Side-chain edits to a minibinder against an Acetobacter cerevisiae DUF1176 protein

The starting design was an 89-residue helical minibinder set against a largely strand-built surface of the DUF1176 domain-containing protein from Acetobacter cerevisiae. All structures and changes in binding described here were computed, not measured.

Target sequence: MGSLPENRGRIWIIPCTVRLSETTQVVIRAMPSSSVELLTFRQWDHGVWKTSPYLFNVTYDDQSGVLTSLHRDDSLGDCGTWTVWQASGADFIMQRLDAKTECDGREGPYRTLYLYPGALPS

Starting design: MKTFKESLEKGEKIIDSDASKEEKFSALNEVLDSSTDFLKQKIDKKSFPELLSKLYALIAKFAKKFNLKSLYNVFKNFKGGSDFSFIFQ

A model of the two together, with the target as the first chain:
Amino acid sequence: MGSLPENRGRIWIIPCTVRLSETTQVVIRAMPSSSVELLTFRQWDHGVWKTSPYLFNVTYDDQSGVLTSLHRDDSLGDCGTWTVWQASGADFIMQRLDAKTECDGREGPYRTLYLYPGALPS
Amino acid sequence: MKTFKESLEKGEKIIDSDASKEEKFSALNEVLDSSTDFLKQKIDKKSFPELLSKLYALIAKFAKKFNLKSLYNVFKNFKGGSDFSFIFQ
């Protein structure tokens, strides 16, 4: 459970699958006695931008309002996508997306593919 | 609520009752509040798959009752607890 800034509700990060190297989660936002909503997020997957509720290895810091997802494309973690969102009111605004697209068996640097306030592809 | 299991049982009774929509939303919020330590893996691991499955079922029932389609579609398929390959630390 986490709090959104400015008393804009609370979030719950609920696991869907749990493995040694990766946990898949969804995020529910609730306002007291009035609404419950499943959140969706713009995400990048192998060159394709899409909208999905499924996040991976999620962290949330309720002091800063920063939410992160680390999707590993394989168990080695040598490729994948790391995405950072900032809570702004009741929404999460993407701040950064880093990815490593080649699964070459090496821990290489992830490259930044998006940085706020740049435009997201539609 | 004293335990997450007791909160789930209460939530199920309230969602099936004549309670107002506001009371039912409040009951779901209370279930979610009581789940905080459970979801952070602070409770008995042998109960984890069963209680997680009950949480999914309650969320799905709530979503169906109030026509919350995206929420229902996600949680309808999460049976949880039938596959003990889930690992929590």
């Amino acid at each position: 459970m986490g709090s959104l800034p400015e008393n804009r509700g609370r979030i719950w990060i609920i696991p869907c699958t749990v493995r040694l190297s990766e946990t898949t989660q969804v995020v529910i936002r609730a306002m007291p006695s009035s609404s419950v909503e499943l959140l969706t997020f713009r995400q990048w997957d192998h060159g394709v931008w899409k909208t999905s509720p499924y996040l991976f290895n999620v962290t949330y810091d309720d002091q800063s309002g920063v939410l992160t997802s680390l999707h590993r494309d394989d168990s080695l973690g040598d490729c994948g996508t790391w995405t950072v969102w900032q809570a702004s009111g009741a929404d999460f605004i993407m701040q950064r997306l880093d990815a490593k697209t080649e699964c070459d068996g090496r821990e290489g640097p992830y490259r930044t593919l998006y940085l706020y306030p740049g435009a997201l592809p539609s | 609520m004293k335990t997450f299991k007791e909160s789930l049982e209460k939530g199920e009774k309230i969602i099936d009752s004549d309670a107002s929509k506001e009371e039912k939303f409040s009951a779901l919020n209370e279930v979610l509040d009581s789940s905080t330590d459970f979801l952070k893996q602070k409770i008995d691991k042998k109960s984890f798959p069963e209680l997680l499955s009950k949480l999914y079922a309650l969320i799905a029932k709530f979503a169906k009752k109030f026509n919350l389609k995206s929420l229902y579609n996600v949680f309808k398929n999460f049976k949880g607890g039938s596959d003990f390959s889930f690992i929590f630390q």

Binder helix 2 ran from the target's S33–V36 stretch, met by F25 and L28, past target W12, met by L32 and D33, to target P15, met by L39. Binder D33 also formed a salt bridge with target R10. In helix 3, Y56 hydrogen-bonded to the backbone of target P15, and I59 lay against target I28. Helix 4 placed L71, V74 and F75 over a hydrophobic patch of target I14, V26, I28 and L38. In the binder's loops, F78 met target C16 and Y54, and I87 met target V18.

Each variant was made from, and compared with, the best design so far, called the working design. All edits were in the binder.

1. Changing V to F at position 74 was predicted to make binding no different. In helix 4, the valine had touched target L38, and the larger ring also reached V26 and Y54. Meanwhile, helix 2 traded contacts with target S33, S35 and V36 for ones with W12 and A30. The broader coverage brought no evident net benefit, and the edit was not kept.

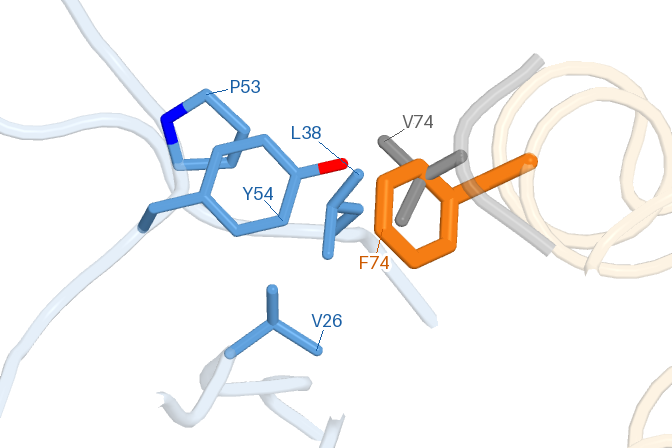
V to F at position 74 beside target V26, L38, P53 and Y54, with the old side chain in gray, the new one in orange and target residues in blue. Here and below, any dashes link polar atoms that lie close in one sampled model; the discussion ignores those that don't recur across predictions.

2. This variant combined D to Q at position 33 with V to W at position 74, and was predicted to destabilize binding. No reliable pose emerged. Glutamine removed the charge that had paired with target R10, and tryptophan may have been too bulky beside target L38, but the two effects could not be separated. Both edits were discarded.

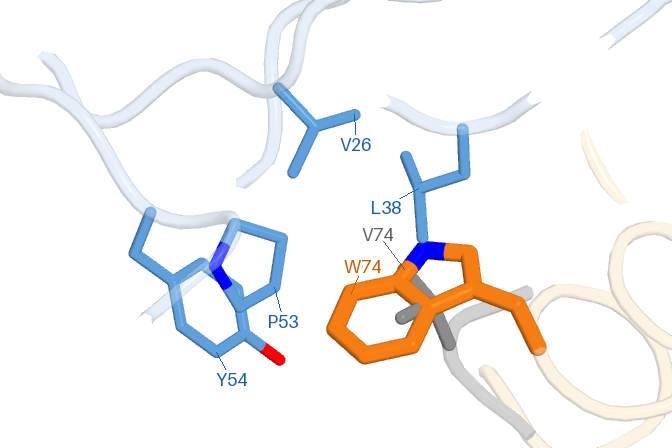
V to W at position 74, with target V26, L38, P53 and Y54.

3. With L to M at position 32, predicted affinity improved over the working design. The leucine in helix 2 had rested against target W12; methionine kept that contact and extended to I14. Its longer, flexible side chain probably fitted this nonpolar strand surface more closely. Binder F25 and L28 also moved toward target W12 and away from the S33–V36 stretch. This variant became the working design.

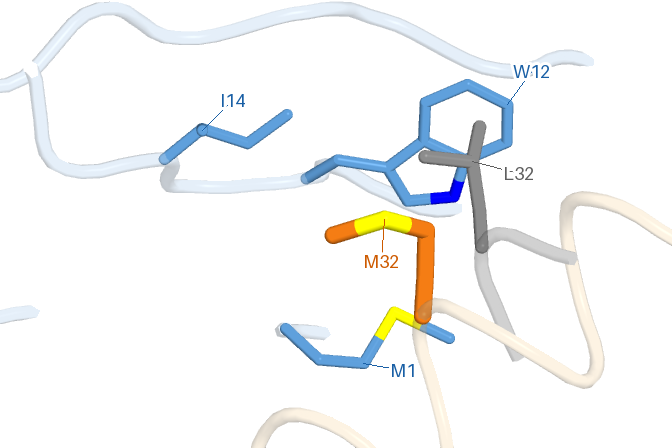
L to M at position 32, with target M1, W12 and I14.

4. Introducing D to G at position 83 was expected to leave binding about the same. The aspartate in helix 5 had touched target T17, made a backbone hydrogen bond with V18 and formed a salt bridge with R19. Glycine only grazed R19, and binder F86 lost its contact with that arginine. These interactions apparently contributed little overall. The aspartate was retained.

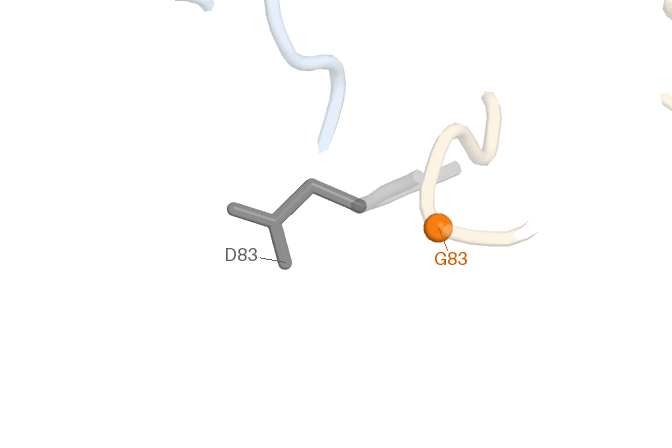
D to G at position 83, with the old binder laid onto the new pose and no target residue near enough to draw.

5. The edits here were D to N at position 33 and F to M at position 75, and the computed verdict was neutral for binding. Asparagine replaced the salt bridge to target R10 with a hydrogen bond. Methionine only brushed target I14 and V26, whereas phenylalanine had lain against both and I28. Binder F78 gained contact with target Y54, possibly offsetting these losses. Neither edit was adopted.

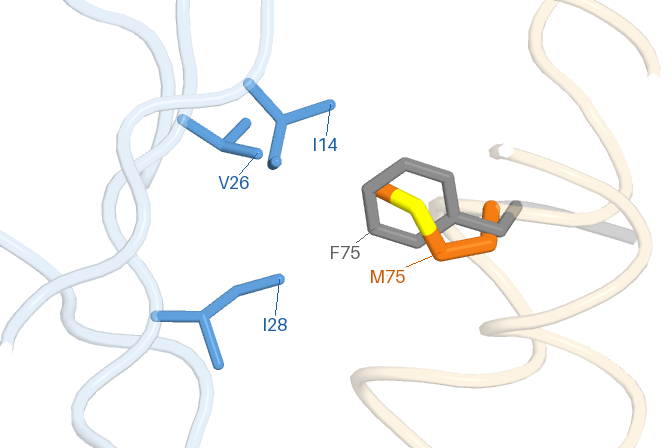
F to M at position 75, with target I14, V26 and I28.

6. For D to E at position 83 with F to W at position 86, predicted affinity did not depart from the working design. Glutamate lost the salt bridge and backbone hydrogen bond, staying only loosely near target V18 and R19. The aromatic at 86 moved from target R19 and L20 to V18, which binder I87 no longer touched. Helix 5 again appeared tolerant of rearrangement, and the working design stood.

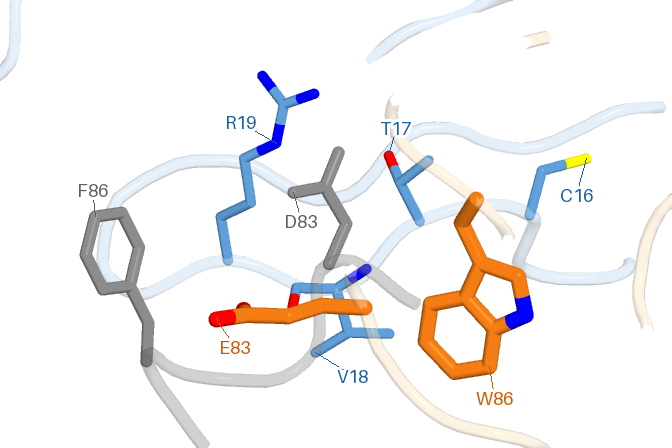
F to W at position 86 and D to E at position 83, with the old binder laid onto the new pose, beside target C16, T17, V18 and R19.

7. Adding K to Q at position 21 and F to L at position 75 was predicted to weaken binding. Position 21, in helix 2, skimmed target S34 both before and after. Leucine at 75 made no lasting target contact, giving up I14, V26 and I28. That loss was the likelier cause, although it was not isolated and methionine had been tolerated in variant 5 with only light contact. The pair was dropped.

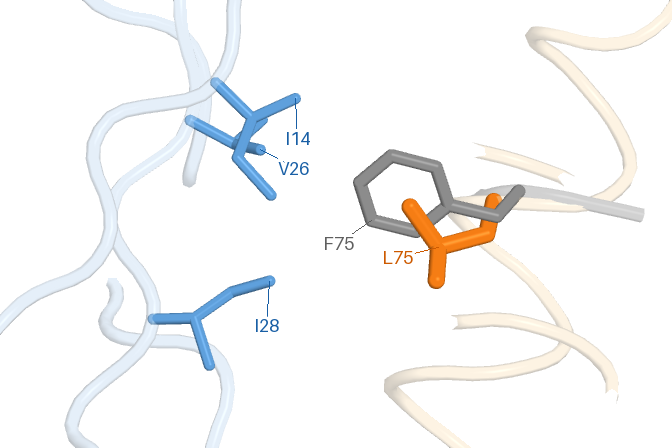
F to L at position 75, with target I14, V26 and I28.

8. The single edit M to R at position 32 was modelled as destabilizing for binding. Arginine stayed against target W12 but left I14 for M1 and R10, bringing like charges close together. Repulsion from R10 and loss of the nonpolar contact plausibly outweighed the new contacts that binder V31, S35 and L55 made with W12. Methionine was retained.

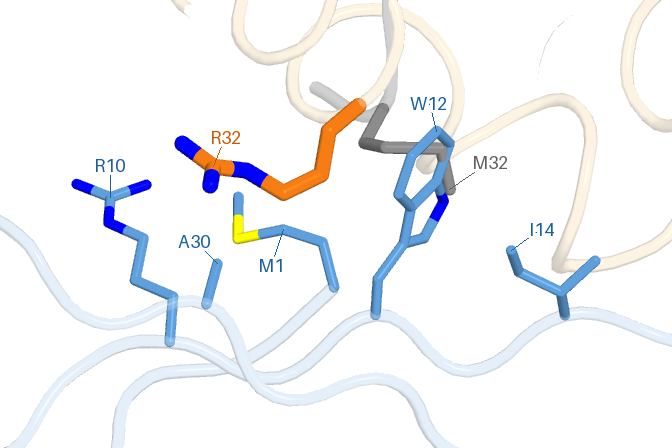
M to R at position 32, with target M1, R10, W12, I14 and A30.

9. With L to Q at position 28 and F to W at position 78, predicted affinity fell far below the working design. Previously, L28 had lain against target W12 and F78 against target C16. The variant could not be placed with confidence. A polar amide beside W12, a larger ring beside C16, or both may have disrupted the fit. Neither edit was kept.

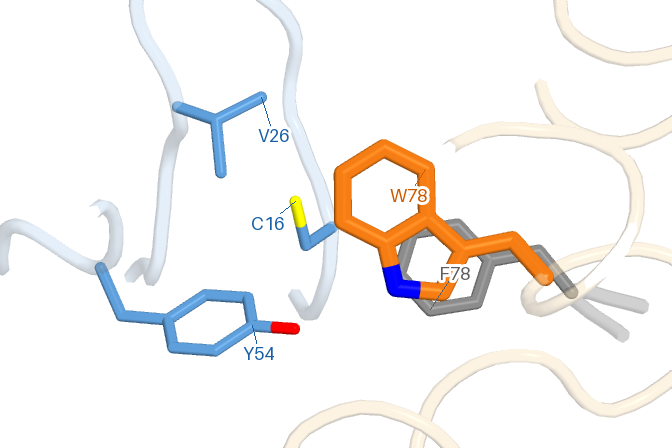
F to W at position 78, with target C16, V26 and Y54.

10. Changing F to L at position 84 was expected to make little difference to binding. The phenylalanine in helix 5 had touched target T17 and V18, while the smaller leucine reached only T17. The ring's contact with V18 therefore seemed dispensable. The working design was unchanged.

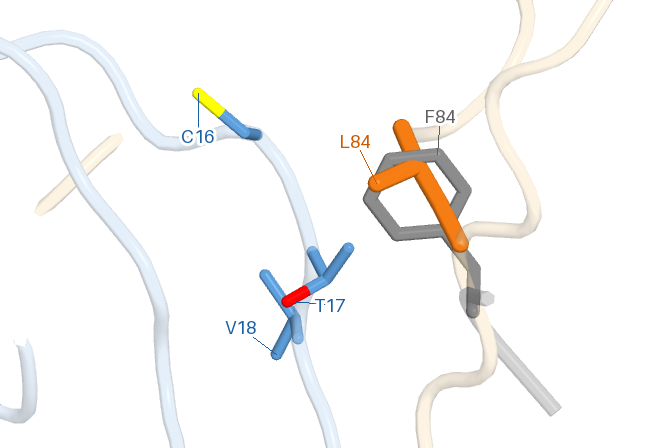
F to L at position 84, with target C16, T17 and V18.

11. This variant carried F to H at position 84 and F to Y at position 86, with a neutral predicted effect on binding. Histidine had no persistent target contact. Tyrosine sat only lightly against target T17, V18 and R19, where phenylalanine had rested on R19 and L20. Tolerance of more polar rings at both positions supported a minor role for helix 5. The edits were not carried forward.

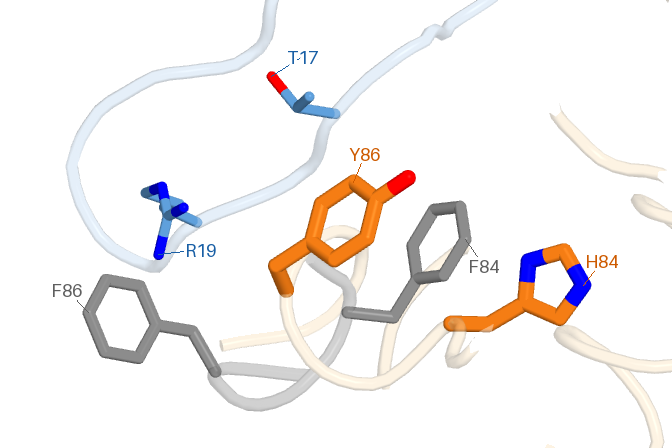
F to Y at position 86 and F to H at position 84, with the old binder laid onto the new pose, beside target T17 and R19.

12. For I to L at position 59, computed affinity stayed level with the working design. The isoleucine in helix 3 had by now only grazed target I14, whereas leucine settled against both W12 and I14. Helix 4 gained contacts with target V26 and L38, while binder N29 and D83 lost ones with target W12 and T17, respectively. Gains and losses may have balanced, and isoleucine stayed.

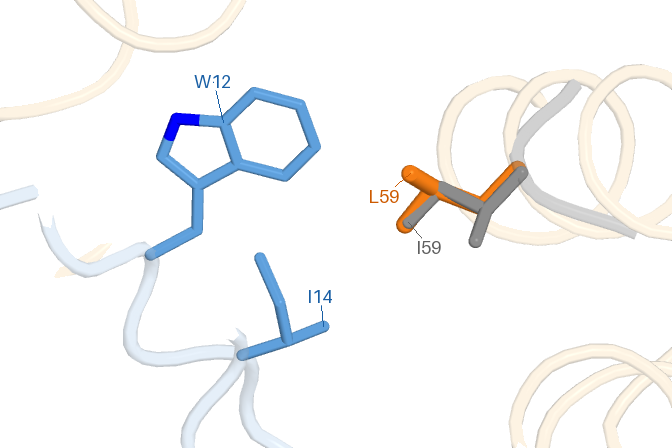
I to L at position 59, with target W12 and I14.

13. Adding F to L at position 48 and L to I at position 71 was predicted to tighten binding. Position 48, in helix 3, had no sustained target contact with either side chain. In helix 4, L71 had met target I28, and isoleucine extended this to V36, E37 and L38. Binder T36 also gained a hydrogen bond to the backbone of target M1. A better fit of isoleucine against the target loop was plausible, but an indirect effect from position 48 could not be excluded. Both edits entered the working design.

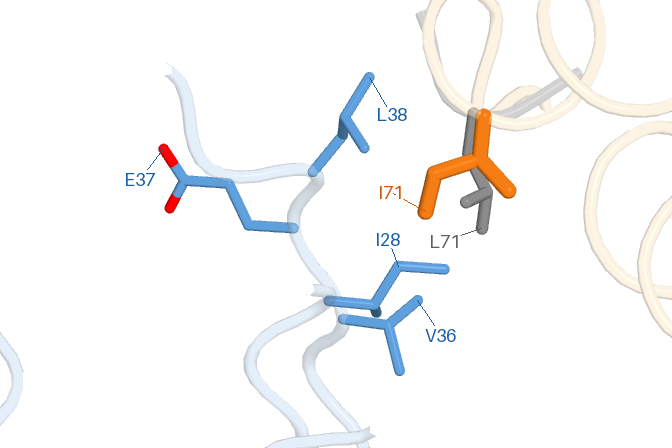
L to I at position 71, with target I28, V36, E37 and L38.

14. The edits F to Y at position 25 and I to E at position 71 were together modelled as strongly destabilizing for binding. No dependable pose was obtained. F25 had lain against target W12, A30, S34 and V36, where an added hydroxyl might have fitted poorly. Glutamate at 71 would have put a negative charge among hydrophobic residues and near target E37. Either could have contributed, and both were rejected.

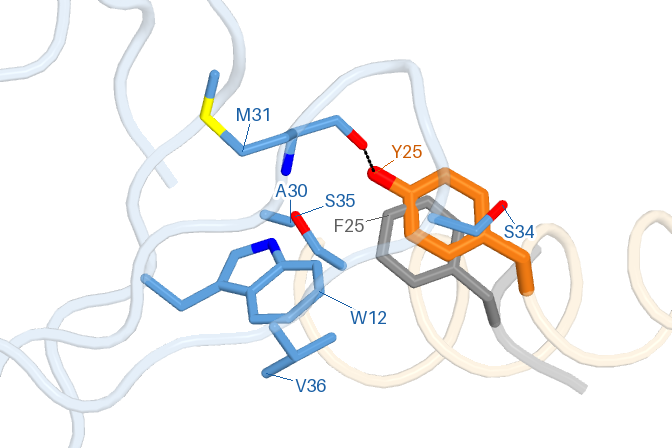
F to Y at position 25, with target W12, A30, M31, S34, S35 and V36.

15. For L to I at position 52 with F to W at position 75, predicted affinity declined sharply from the working design. L52 in helix 3 had touched target P15, and F75 had covered target I14, V26 and I28. With the pose uncertain, the new contacts could not be read. Tryptophan may have overfilled its site, or isoleucine's branching may have disturbed helix 3. The working design stood.

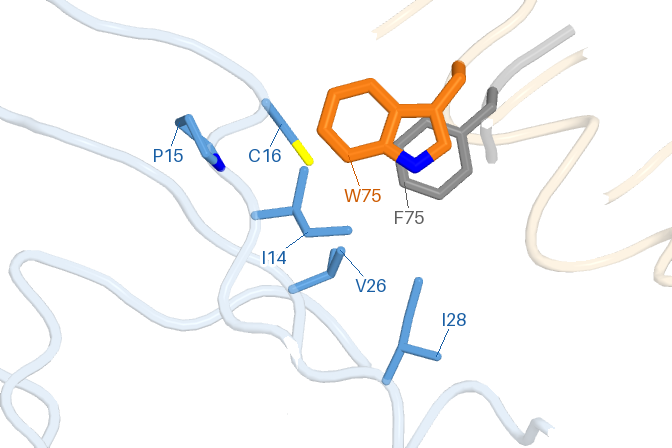
F to W at position 75, with target I14, P15, C16, V26 and I28.

16. Changing D to W at position 33 was expected to make binding weaker. Aspartate had touched target M1 and formed the salt bridge with R10. Tryptophan lay against both residues without that charge pairing. Since neutral asparagine had been tolerated in variant 5, added bulk or the loss of any polar bond to R10 was a likelier explanation than charge alone. Aspartate was retained.

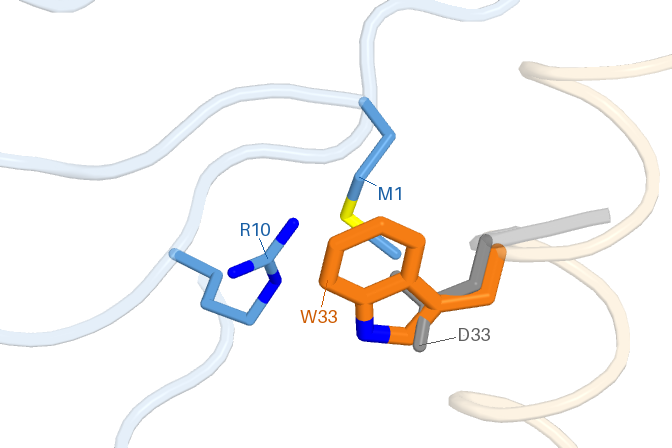
D to W at position 33, with target M1 and R10.

17. This variant paired N to Y at position 29 with V to F at position 74, and the predicted effect on binding was stabilizing. In helix 2, asparagine had hydrogen-bonded to target W12, whereas tyrosine lay against both R10 and W12. Valine at 74 had only brushed target V26, L38 and Y54; phenylalanine engaged these and P53. The pose shifted: binder M32 reached target I28, D33 hydrogen-bonded to target W12, and T36 bonded to the backbone of target I13, while F25 left target W12, A30 and S34. F74 alone had been neutral in variant 1, but in a different background, so the gain could not be assigned to either edit. Both were kept.

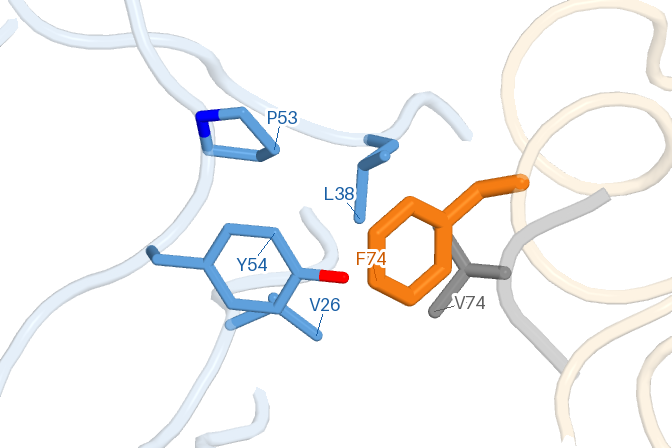
V to F at position 74, with target V26, L38, P53 and Y54.

Variant 17 was the best design overall, with a confidently modelled interface and far better predicted binding than the start. It carried N to Y at position 29, L to M at 32, F to L at 48, L to I at 71 and V to F at 74.

Final design: MKTFKESLEKGEKIIDSDASKEEKFSALYEVMDSSTDFLKQKIDKKSLPELLSKLYALIAKFAKKFNLKSIYNFFKNFKGGSDFSFIFQ

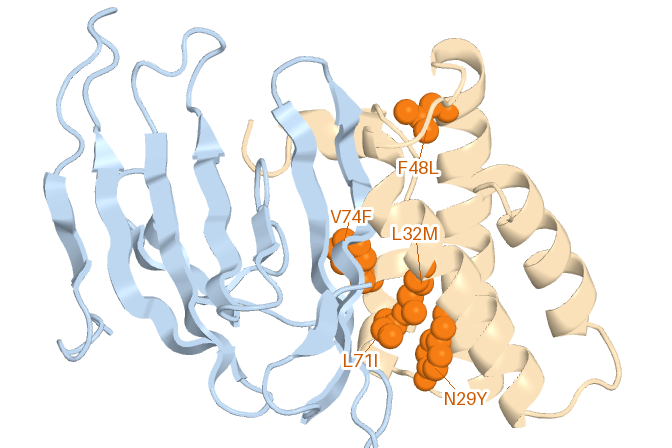
The whole final complex, with the target in pale blue, the binder in pale orange and side chains that differ from the start as orange spheres.

The predictions favored close nonpolar coverage of the target's strands, chiefly by binder helices 2 and 4. The clearest preference was for flexible, uncharged methionine at position 32, against target W12 and I14. With support only from paired edits, they also favored isoleucine at 71 against target I28 and V36–L38, tyrosine at 29 over target R10 and W12, and phenylalanine at 74 against target V26, L38, P53 and Y54. Position 33 suited a small polar side chain, and no replacement improved on phenylalanine at 75. Binder T36 and Y56 supplied hydrogen bonds to the target backbone, while helix 5 accepted varied edits with little effect.

The predictions argued against a positive charge at 32, near target R10, and a bulky ring at 33. Less certainly, because each came with another edit, they disfavored tryptophan at 74, 75 or 78, leucine at 75, and polar or charged replacements at 25, 28 and 71.